# Mutating a nanobody against cystatin A

Cystatin A is a small protein inhibitor of cysteine proteases, and the binder here is a nanobody, a single antibody domain.

Target sequence: MIPGGLTDAKPATPEIQEMVNKFKTQLEEETNENYEEFEAVEYKTQVVAGINYYVKVRVGEDRYIHMKIFKPLPGQNQDLVLSGYQIDKSKNDELIGFQ

Starting nanobody: QVQLVESGGGLVQPGGSLRLSCAASGFEGYDISDIAMGWFRQAPGQGLEAVAAINGDGSSTYYADSVKGRFTISRDNSKNTLYLQMNSLRAEDTAVYYCAADNILLIGASEDDWYWGQGTLVTVSS

Predicted starting complex, target first:
């Protein structure tokens, strides 16, 4: 992981919310939890062989998940991928790059 | 409406240099510094290849292995312009080069997820 490769945090948009919503069911299955709240609050991006979106998602009172979603560059057809996540995050935990 | 206009292509000898420019306009209401951009190329009879990409504020870049050390992507957000400096050009760099911008409003695994320019031809030949 190369430090300084992420943008500053930006407020989530309806489009970012739609993106994380695509992975809600997958995330619930992998964490064995049902999320009644699932609100994207902010995100950062990083260019690799595509674009990594690191999204902070609120799932309860001071309960956050950081999601990493990969959007491939054009030229090879590939759906968006939930590449990873970190559970049990707090409001003030900064989005940082992770594998 | 988003428009991307490439310029700077042409005929150059092997070992030569070219600098491509891409003027971007029509991003109503968006901060261009939030939008990743890239250069892509297509040689005759070949598929589309990603050459280089750069995030909105320039803090991270990507280069295809075939161009690393020879090509440099950069952007000037005050001019809404993307650049590709191409050095040590080879015959296999011959292609139509396209400027592209990430369309954050369209989420999917399709080329429609990006805005595209019309392309500029680069020919590397003796």
């Amino acid at each position: 992981m190369i430090p300084g490769g992420l943008t500053d945090a930006k407020p989530a948009t309806p489009e970012i919310q739609e993106m994380v919503n695509k992975f809600k069911t997958q995330l619930e299955e992998e964490t064995n939890e049902n999320y009644e709240e699932f609100e994207a609050v902010e995100y950062k991006t990083q260019v690799v062989a595509g674009i990594n979106y690191y999204v902070k998602v609120r799932v309860g009172e001071d309960r956050y998940i950081h999601m990493k979603i990969f959007k491939p560059l054009p030229g090879q057809n590939q759906d968006l991928v939930l590449s990873g996540y970190q559970i049990d995050k707090s409001k003030n935990d900064e989005l940082i790059g992770f594998q | 409406q988003v428009q991307l206009v490439e310029s700077g292509g042409g005929l150059v000898q092997p070992g030569g240099s070219l600098r491509l420019s891409c003027a971007a306009s029509g991003f109503e209401g968006y901060d261009i510094s939030d939008i990743a951009m890239g250069w892509f190329r297509q040689a005759p009879g070949q598929g589309l290849e990603a050459v280089a990409a750069i995030n909105g504020d320039g803090s991270s870049t990507y280069y295809a292995d075939s161009v690393k050390g020879r090509f440099t992507i950069s952007r000037d957000n005050s001019k809404n312009t993307l650049y590709l400096q191409m050095n040590s050009l080879r015959a296999e760099d011959t292609a139509v080069y396209y400027c592209a911008a990430d369309n954050i409003l369209l989420i999917g695994a399709s080329e429609d997820d990006w805005y595209w320019g019309q392309g500029t031809l680069v020919t590397v030949s003796s």

The target's site spans an N-terminal stretch (Gly5 to Lys10), a helix face (Glu15 to Lys22), and a largely hydrophobic surface of strands and loops including Val47, Ile51, Leu73 and Pro74, with Lys71 alongside. Numbering is sequential along each chain, and mutations always belong to the nanobody. Every structure and effect described here is computed, not measured.

1. The way I see it, N55A/L106R/D112R is a predicted gain for binding. In CDR2, Ala55 keeps the contact asparagine made with target Val47, and binder Ser60 now rests against that valine too. A methyl group may suit this nonpolar neighbor better than an amide. In CDR3, Arg106 only grazes target Lys71 and Arg112 finds no steady partner, so credit is uncertain. All three mutations enter the running best.

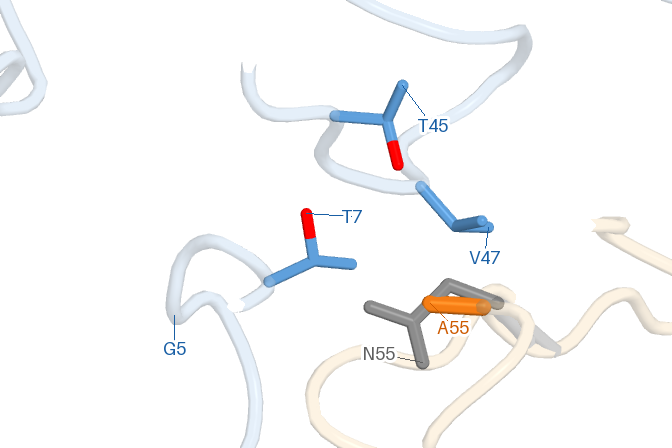
N55A near target Thr7, Thr45 and Val47, with the old side chain gray, the new one orange and target residues blue. Here and below, any dashes link polar atoms that lie close in one sampled model; the discussion ignores those that don't recur across predictions.

2. It seems that the A55L/S59M/Y62Q variant binds, in prediction, far less strongly than the running best. Binder Tyr62 had covered target Val48, Ala49 and Leu73. Losing that ring while enlarging two other CDR2 residues may spoil the fit, but no reliable pose emerges to check this.

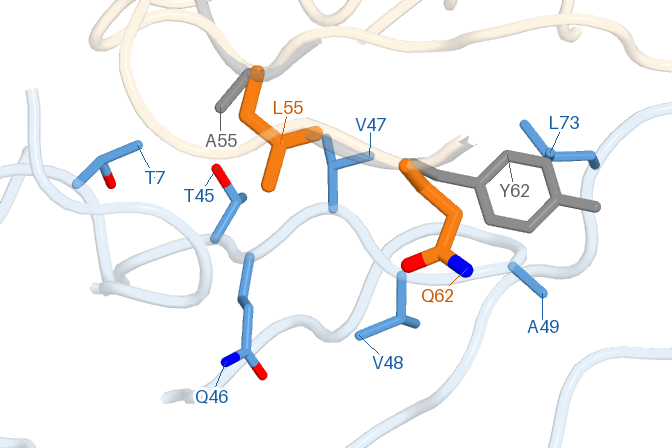
Y62Q and A55L laid onto the earlier pose, near target Val47, Val48, Ala49 and Leu73.

3. It seems that S59G/D102P/G108S, placed in the running best, is very unfavorable to predicted binding. Pro102 still meets target Ile51 but lacks aspartate's hydrogen bond to target Tyr53 and salt bridge to Lys71. Those losses need not be the cause: all three mutations alter backbone flexibility and could disturb the loops.

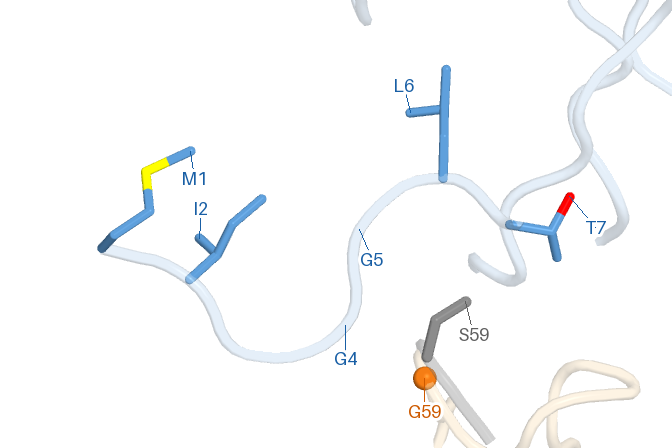
S59G beside target Gly4, Gly5, Leu6 and Thr7.

4. Flag on I107A/D113M: a predicted affinity loss. Binder Ile107 lay against Glu15 and Met19 on the target helix, which alanine hardly reaches. Met113 adds contacts with target Lys71, Gln78 and Leu80, apparently without making up for the thinner helix packing.

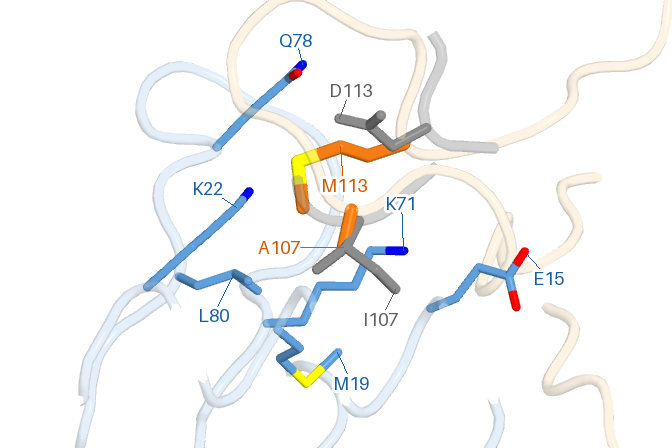
I107A and D113M near target Glu15, Met19, Lys71 and Leu80.

5. In silico, A55V/S60Q should sharply lower affinity. Binder Ser60 hydrogen-bonded to the backbone of target Val47, and the longer glutamine does not. Val55 reaches target Thr7, but binder Asp57 loses that threonine and Ala36 leaves target Ile51. Perhaps CDR2 sits too close to accept both larger side chains.

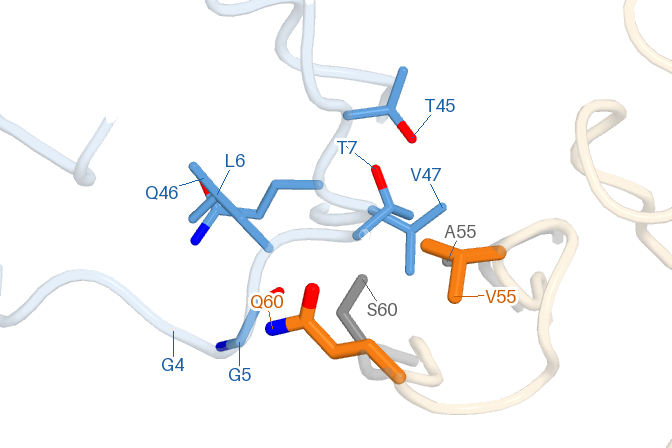
S60Q and A55V near target Gly5, Thr7 and Val47.

6. The way I see it, Y30R/S60M is a large predicted loss, and it leaves the pose uncertain. Binder Tyr30 only brushed target Glu15, so I suspect position 60, where methionine has no hydroxyl to offer the target backbone.

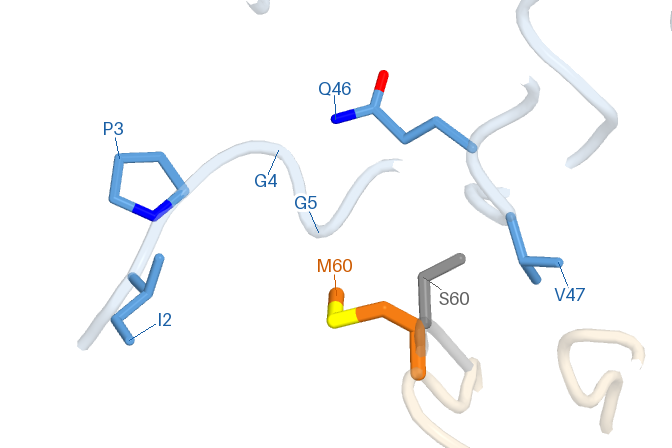
S60M near target Gly4, Gly5 and Val47.

7. The S60N/I104N variant is predicted to bind much less strongly than the running best. Asn60 keeps the hydrogen bond to target Val47 but loses packing on Gly4, and binder Ala36 leaves target Ile51. Position 104 stays peripheral. Serine's compact shape may matter as well as its bond, though these modest changes hardly explain the drop.

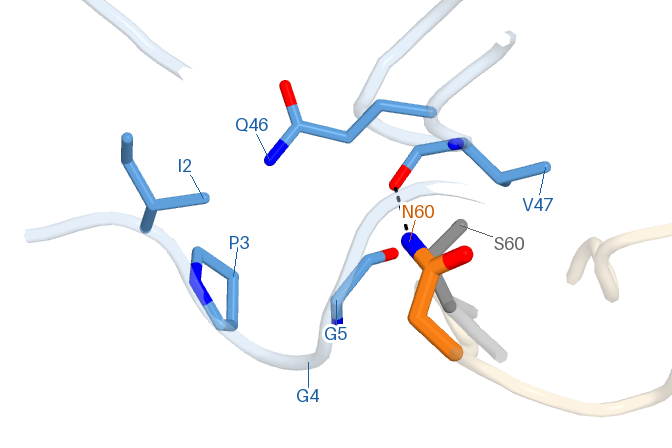
S60N near target Gly4, Gln46 and Val47.

8. It seems that A36V/D57I/G58D, placed in the running best, is unfavorable to modelled binding. Val36 adds target Val47 to its Ile51 contact, while binder Ser60 stops packing on that valine. Ile57 loses aspartate's contact with target Thr7, and Asp58 has no steady partner. The cost may lie in an unsettled CDR2.

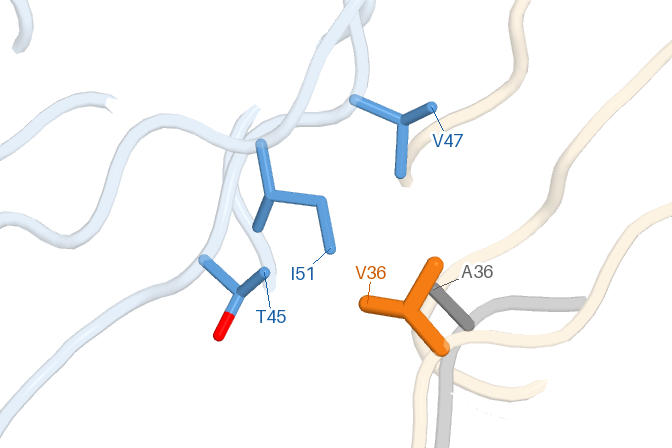
A36V near target Thr45, Val47 and Ile51.

9. Flag on A36L/I107S: a large predicted affinity loss. Leu36 reaches target Val47 as well as Ile51, while Ser107 keeps target Met19 but gives up Glu15. Crowding at 36 could be responsible, as could a small polar residue replacing isoleucine against the helix.

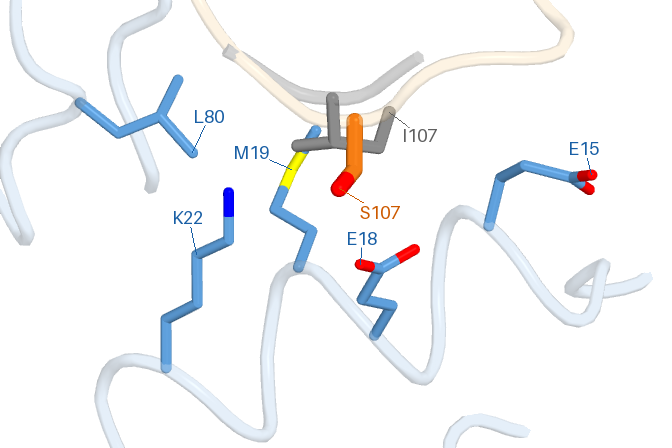
I107S near target Glu15, Met19 and Leu80.

10. In silico, A53V/D102L should raise affinity. Binder Val53 presses against target Val47 and Leu73, which alanine scarcely reached, plausibly filling a hydrophobic gap. Leu102 makes only light contact and gives up the bonds to target Tyr53 and Lys71, so these appear dispensable, at least alongside A53V. Both mutations are carried forward.

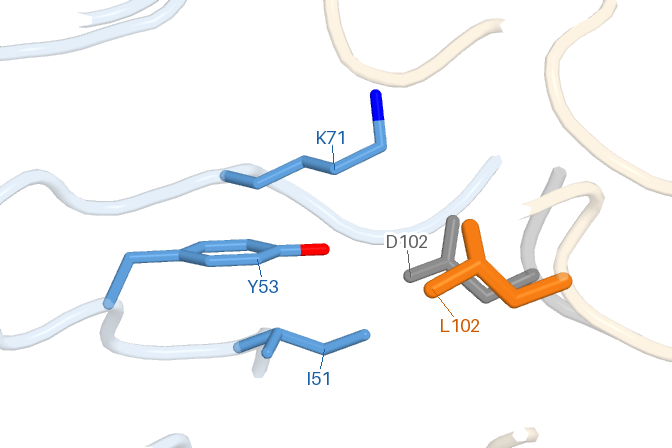
D102L near target Ile51, Tyr53 and Lys71.

11. The way I see it, Y62E/L105Q is a heavy loss for predicted binding. Glu62 retains target Val48 and Ala49 but loses Leu73, and several other CDR2 contacts disappear. Position 105 skims target Glu15 either way. The likelier culprit is a charge replacing an aromatic ring on a nonpolar patch.

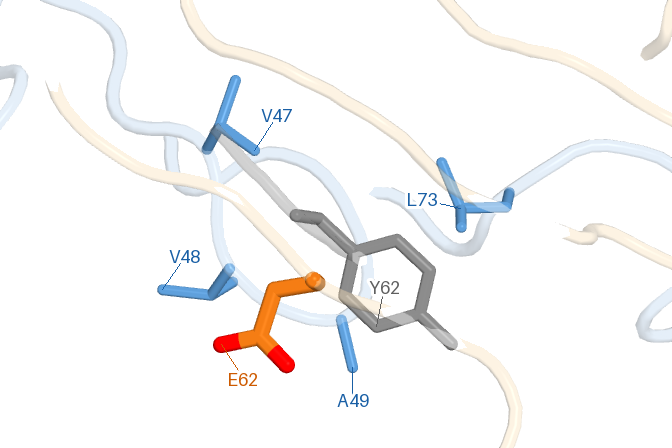
Y62E near target Val48, Ala49 and Leu73.

12. It seems that the S59L/G108W/D113Y variant binds, as modelled, less strongly than the running best. Trp108 gains packing on target Glu18, Lys22 and Leu80. However, Tyr113 forfeits aspartate's salt bridge to target Lys71, and Leu59 trades a backbone hydrogen bond with target Gly5 for contact with Thr7. These losses may outweigh the added packing.

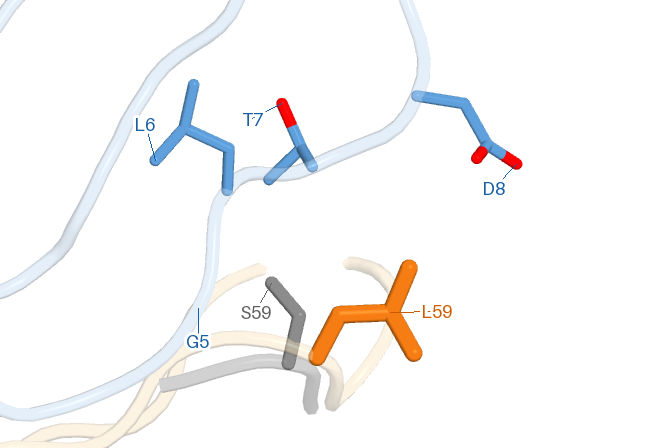
S59L near target Gly5, Thr7 and Asp8.

13. Placed in the running best, V53A/A55S/W114E seems very unfavorable to predicted binding. Binder Trp114 spanned target Ile51, Leu73 and Pro74, whereas glutamate keeps only the proline. Ala53 surrenders valine's packing, Ser55 remains in light contact, and the pose shifts. Removing two hydrophobic supports probably lets the nanobody slide.

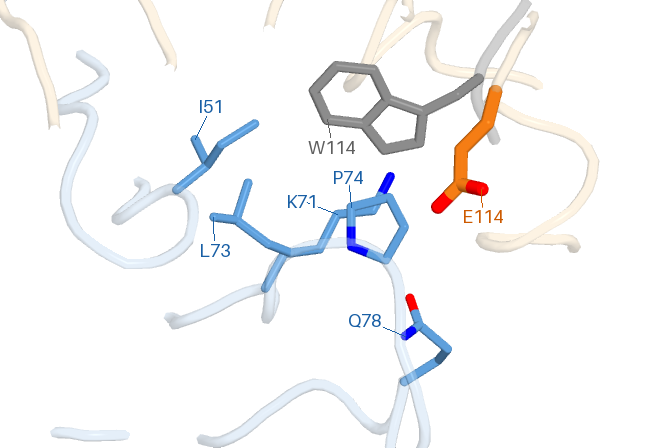
W114E near target Ile51, Leu73 and Pro74.

14. Flag on S60I/R106L: a steep fall in predicted affinity. Ile60 touches target Gly5 but cannot make serine's hydrogen bond to Val47. The nanobody moves, losing packing on target Thr7 and Lys10. Position 106 is marginal before and after, which points toward the serine replacement.

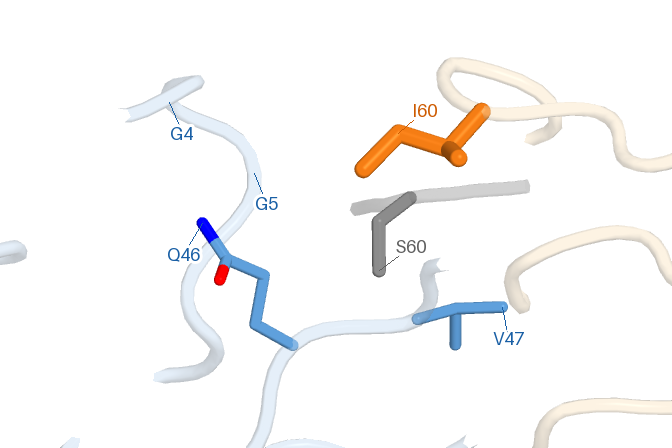
S60I near target Gly4, Gly5 and Val47.

15. In silico, L105T/G108V should raise affinity. Where glycine made only glancing contact, Val108 nestles against target Glu18, Met19, Lys22 and Leu80. The binder backbone also gains hydrogen bonds, from 107 and 108 to target Glu15 and from 107 to target Lys71. Thr105 remains peripheral, so valine's packing is the likelier contributor. Both mutations join the running best.

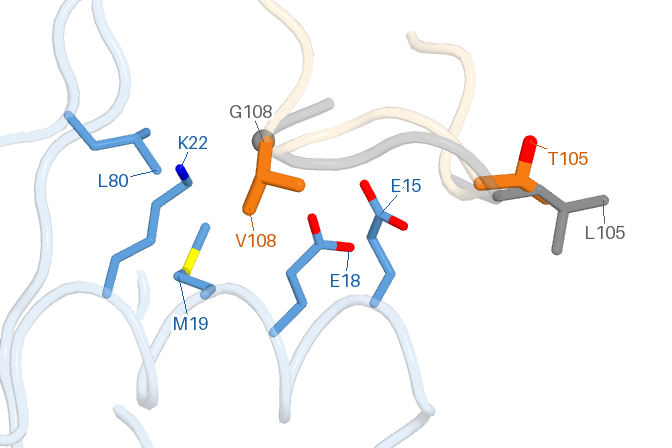
G108V and L105T near target Glu15, Glu18, Met19, Lys22 and Leu80.

16. The way I see it, V53M/D113Y is a large predicted loss. Binder Met53 keeps target Leu73 but lets go of Val47, suggesting that a short, branched side chain fits between them better. Tyr113 again removes the salt bridge to target Lys71, and either change could be costly.

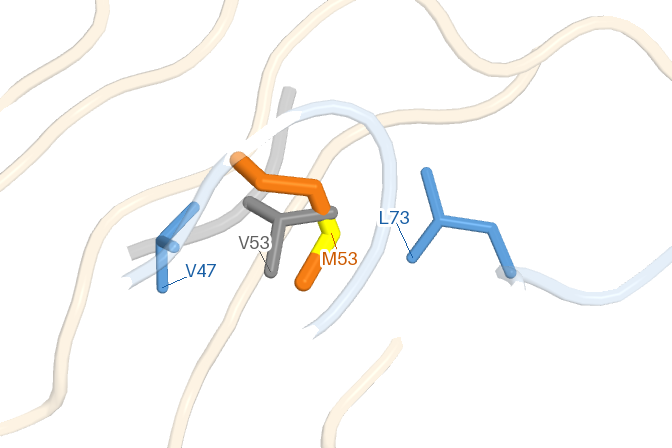
V53M near target Val47 and Leu73.

17. The S59T/R106K variant is expected to bind less strongly than the running best. Thr59 gains a hydrogen bond to target Gly5, and Lys106, like arginine, only grazes the target. Meanwhile binder Asp57 leaves target Thr7, and both CDR3 backbone bonds to target Glu15 vanish. Even conservative swaps may disturb their neighbors.

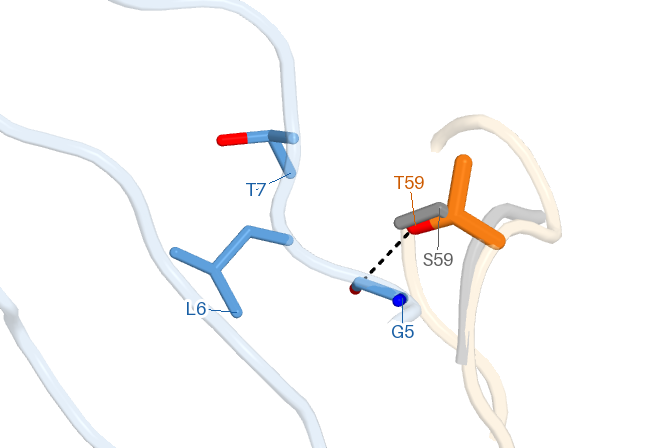
S59T near target Gly5, Leu6 and Thr7.

18. It seems that S60P/D113M, placed in the running best, is highly unfavorable to predicted binding. No dependable pose results. Proline lacks the hydroxyl that bonded to the backbone of target Gly5 and Val47, and methionine cannot form a salt bridge with target Lys71, so two anchors probably go at once.

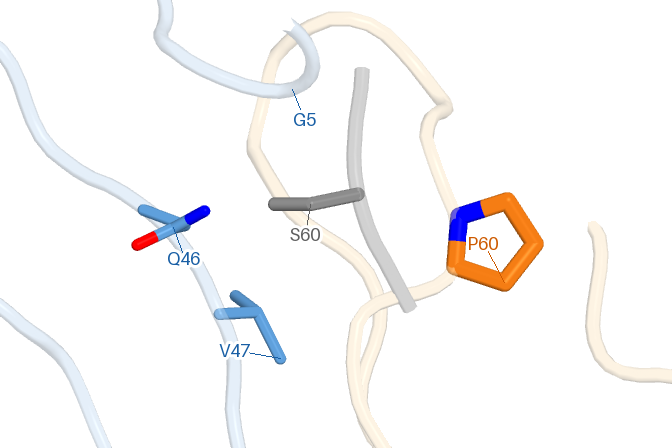
S60P laid onto the earlier pose, near target Gly5, Gln46 and Val47.

The best design overall is variant 15, carrying A53V/N55A/D102L/L105T/L106R/G108V/D112R. It is predicted to bind far better than the starting nanobody, with a confidently modelled interface.

Final nanobody: QVQLVESGGGLVQPGGSLRLSCAASGFEGYDISDIAMGWFRQAPGQGLEAVAVIAGDGSSTYYADSVKGRFTISRDNSKNTLYLQMNSLRAEDTAVYYCAALNITRIVASERDWYWGQGTLVTVSS

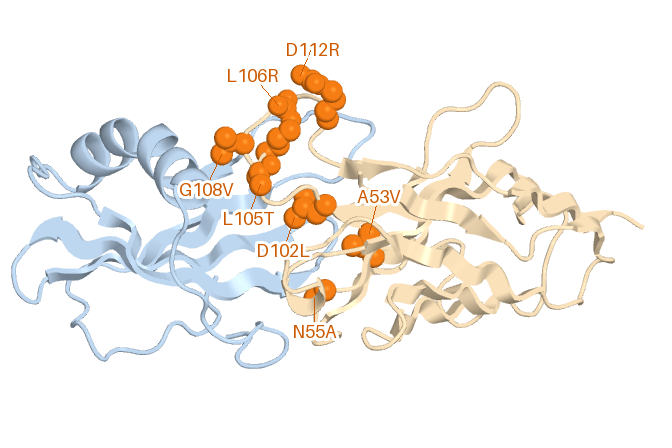
The final complex, with the target pale blue, the binder pale orange and side chains that differ from the start as orange spheres.

So what does cystatin A want from a binder? Every variant combines mutations, so preferences at single positions are inferences. On the hydrophobic surface, the predictions favor a compact valine at binder position 53, bridging target Val47 and Leu73. They also favor two aromatics: Tyr62 over target Val48, Ala49 and Leu73, and Trp114 over target Ile51, Leu73 and Pro74. Against the helix, they favor branched hydrophobic residues at 107 and 108, with their backbone bonded to target Glu15.

The favored polar contacts are a small serine at 60, bonded to the backbone of target Gly5 and Val47, and an aspartate at 113, paired with target Lys71. Binder Asp31 and Asp34 also pair with target Lys10, though no variant tests them.

The predictions argue against replacing Ser60, making positions 62 or 114 polar or charged, shrinking Ile107, removing the charge at 113, or adding bulk at 36 and 55. They reward added packing mainly when it leaves the principal anchors in place.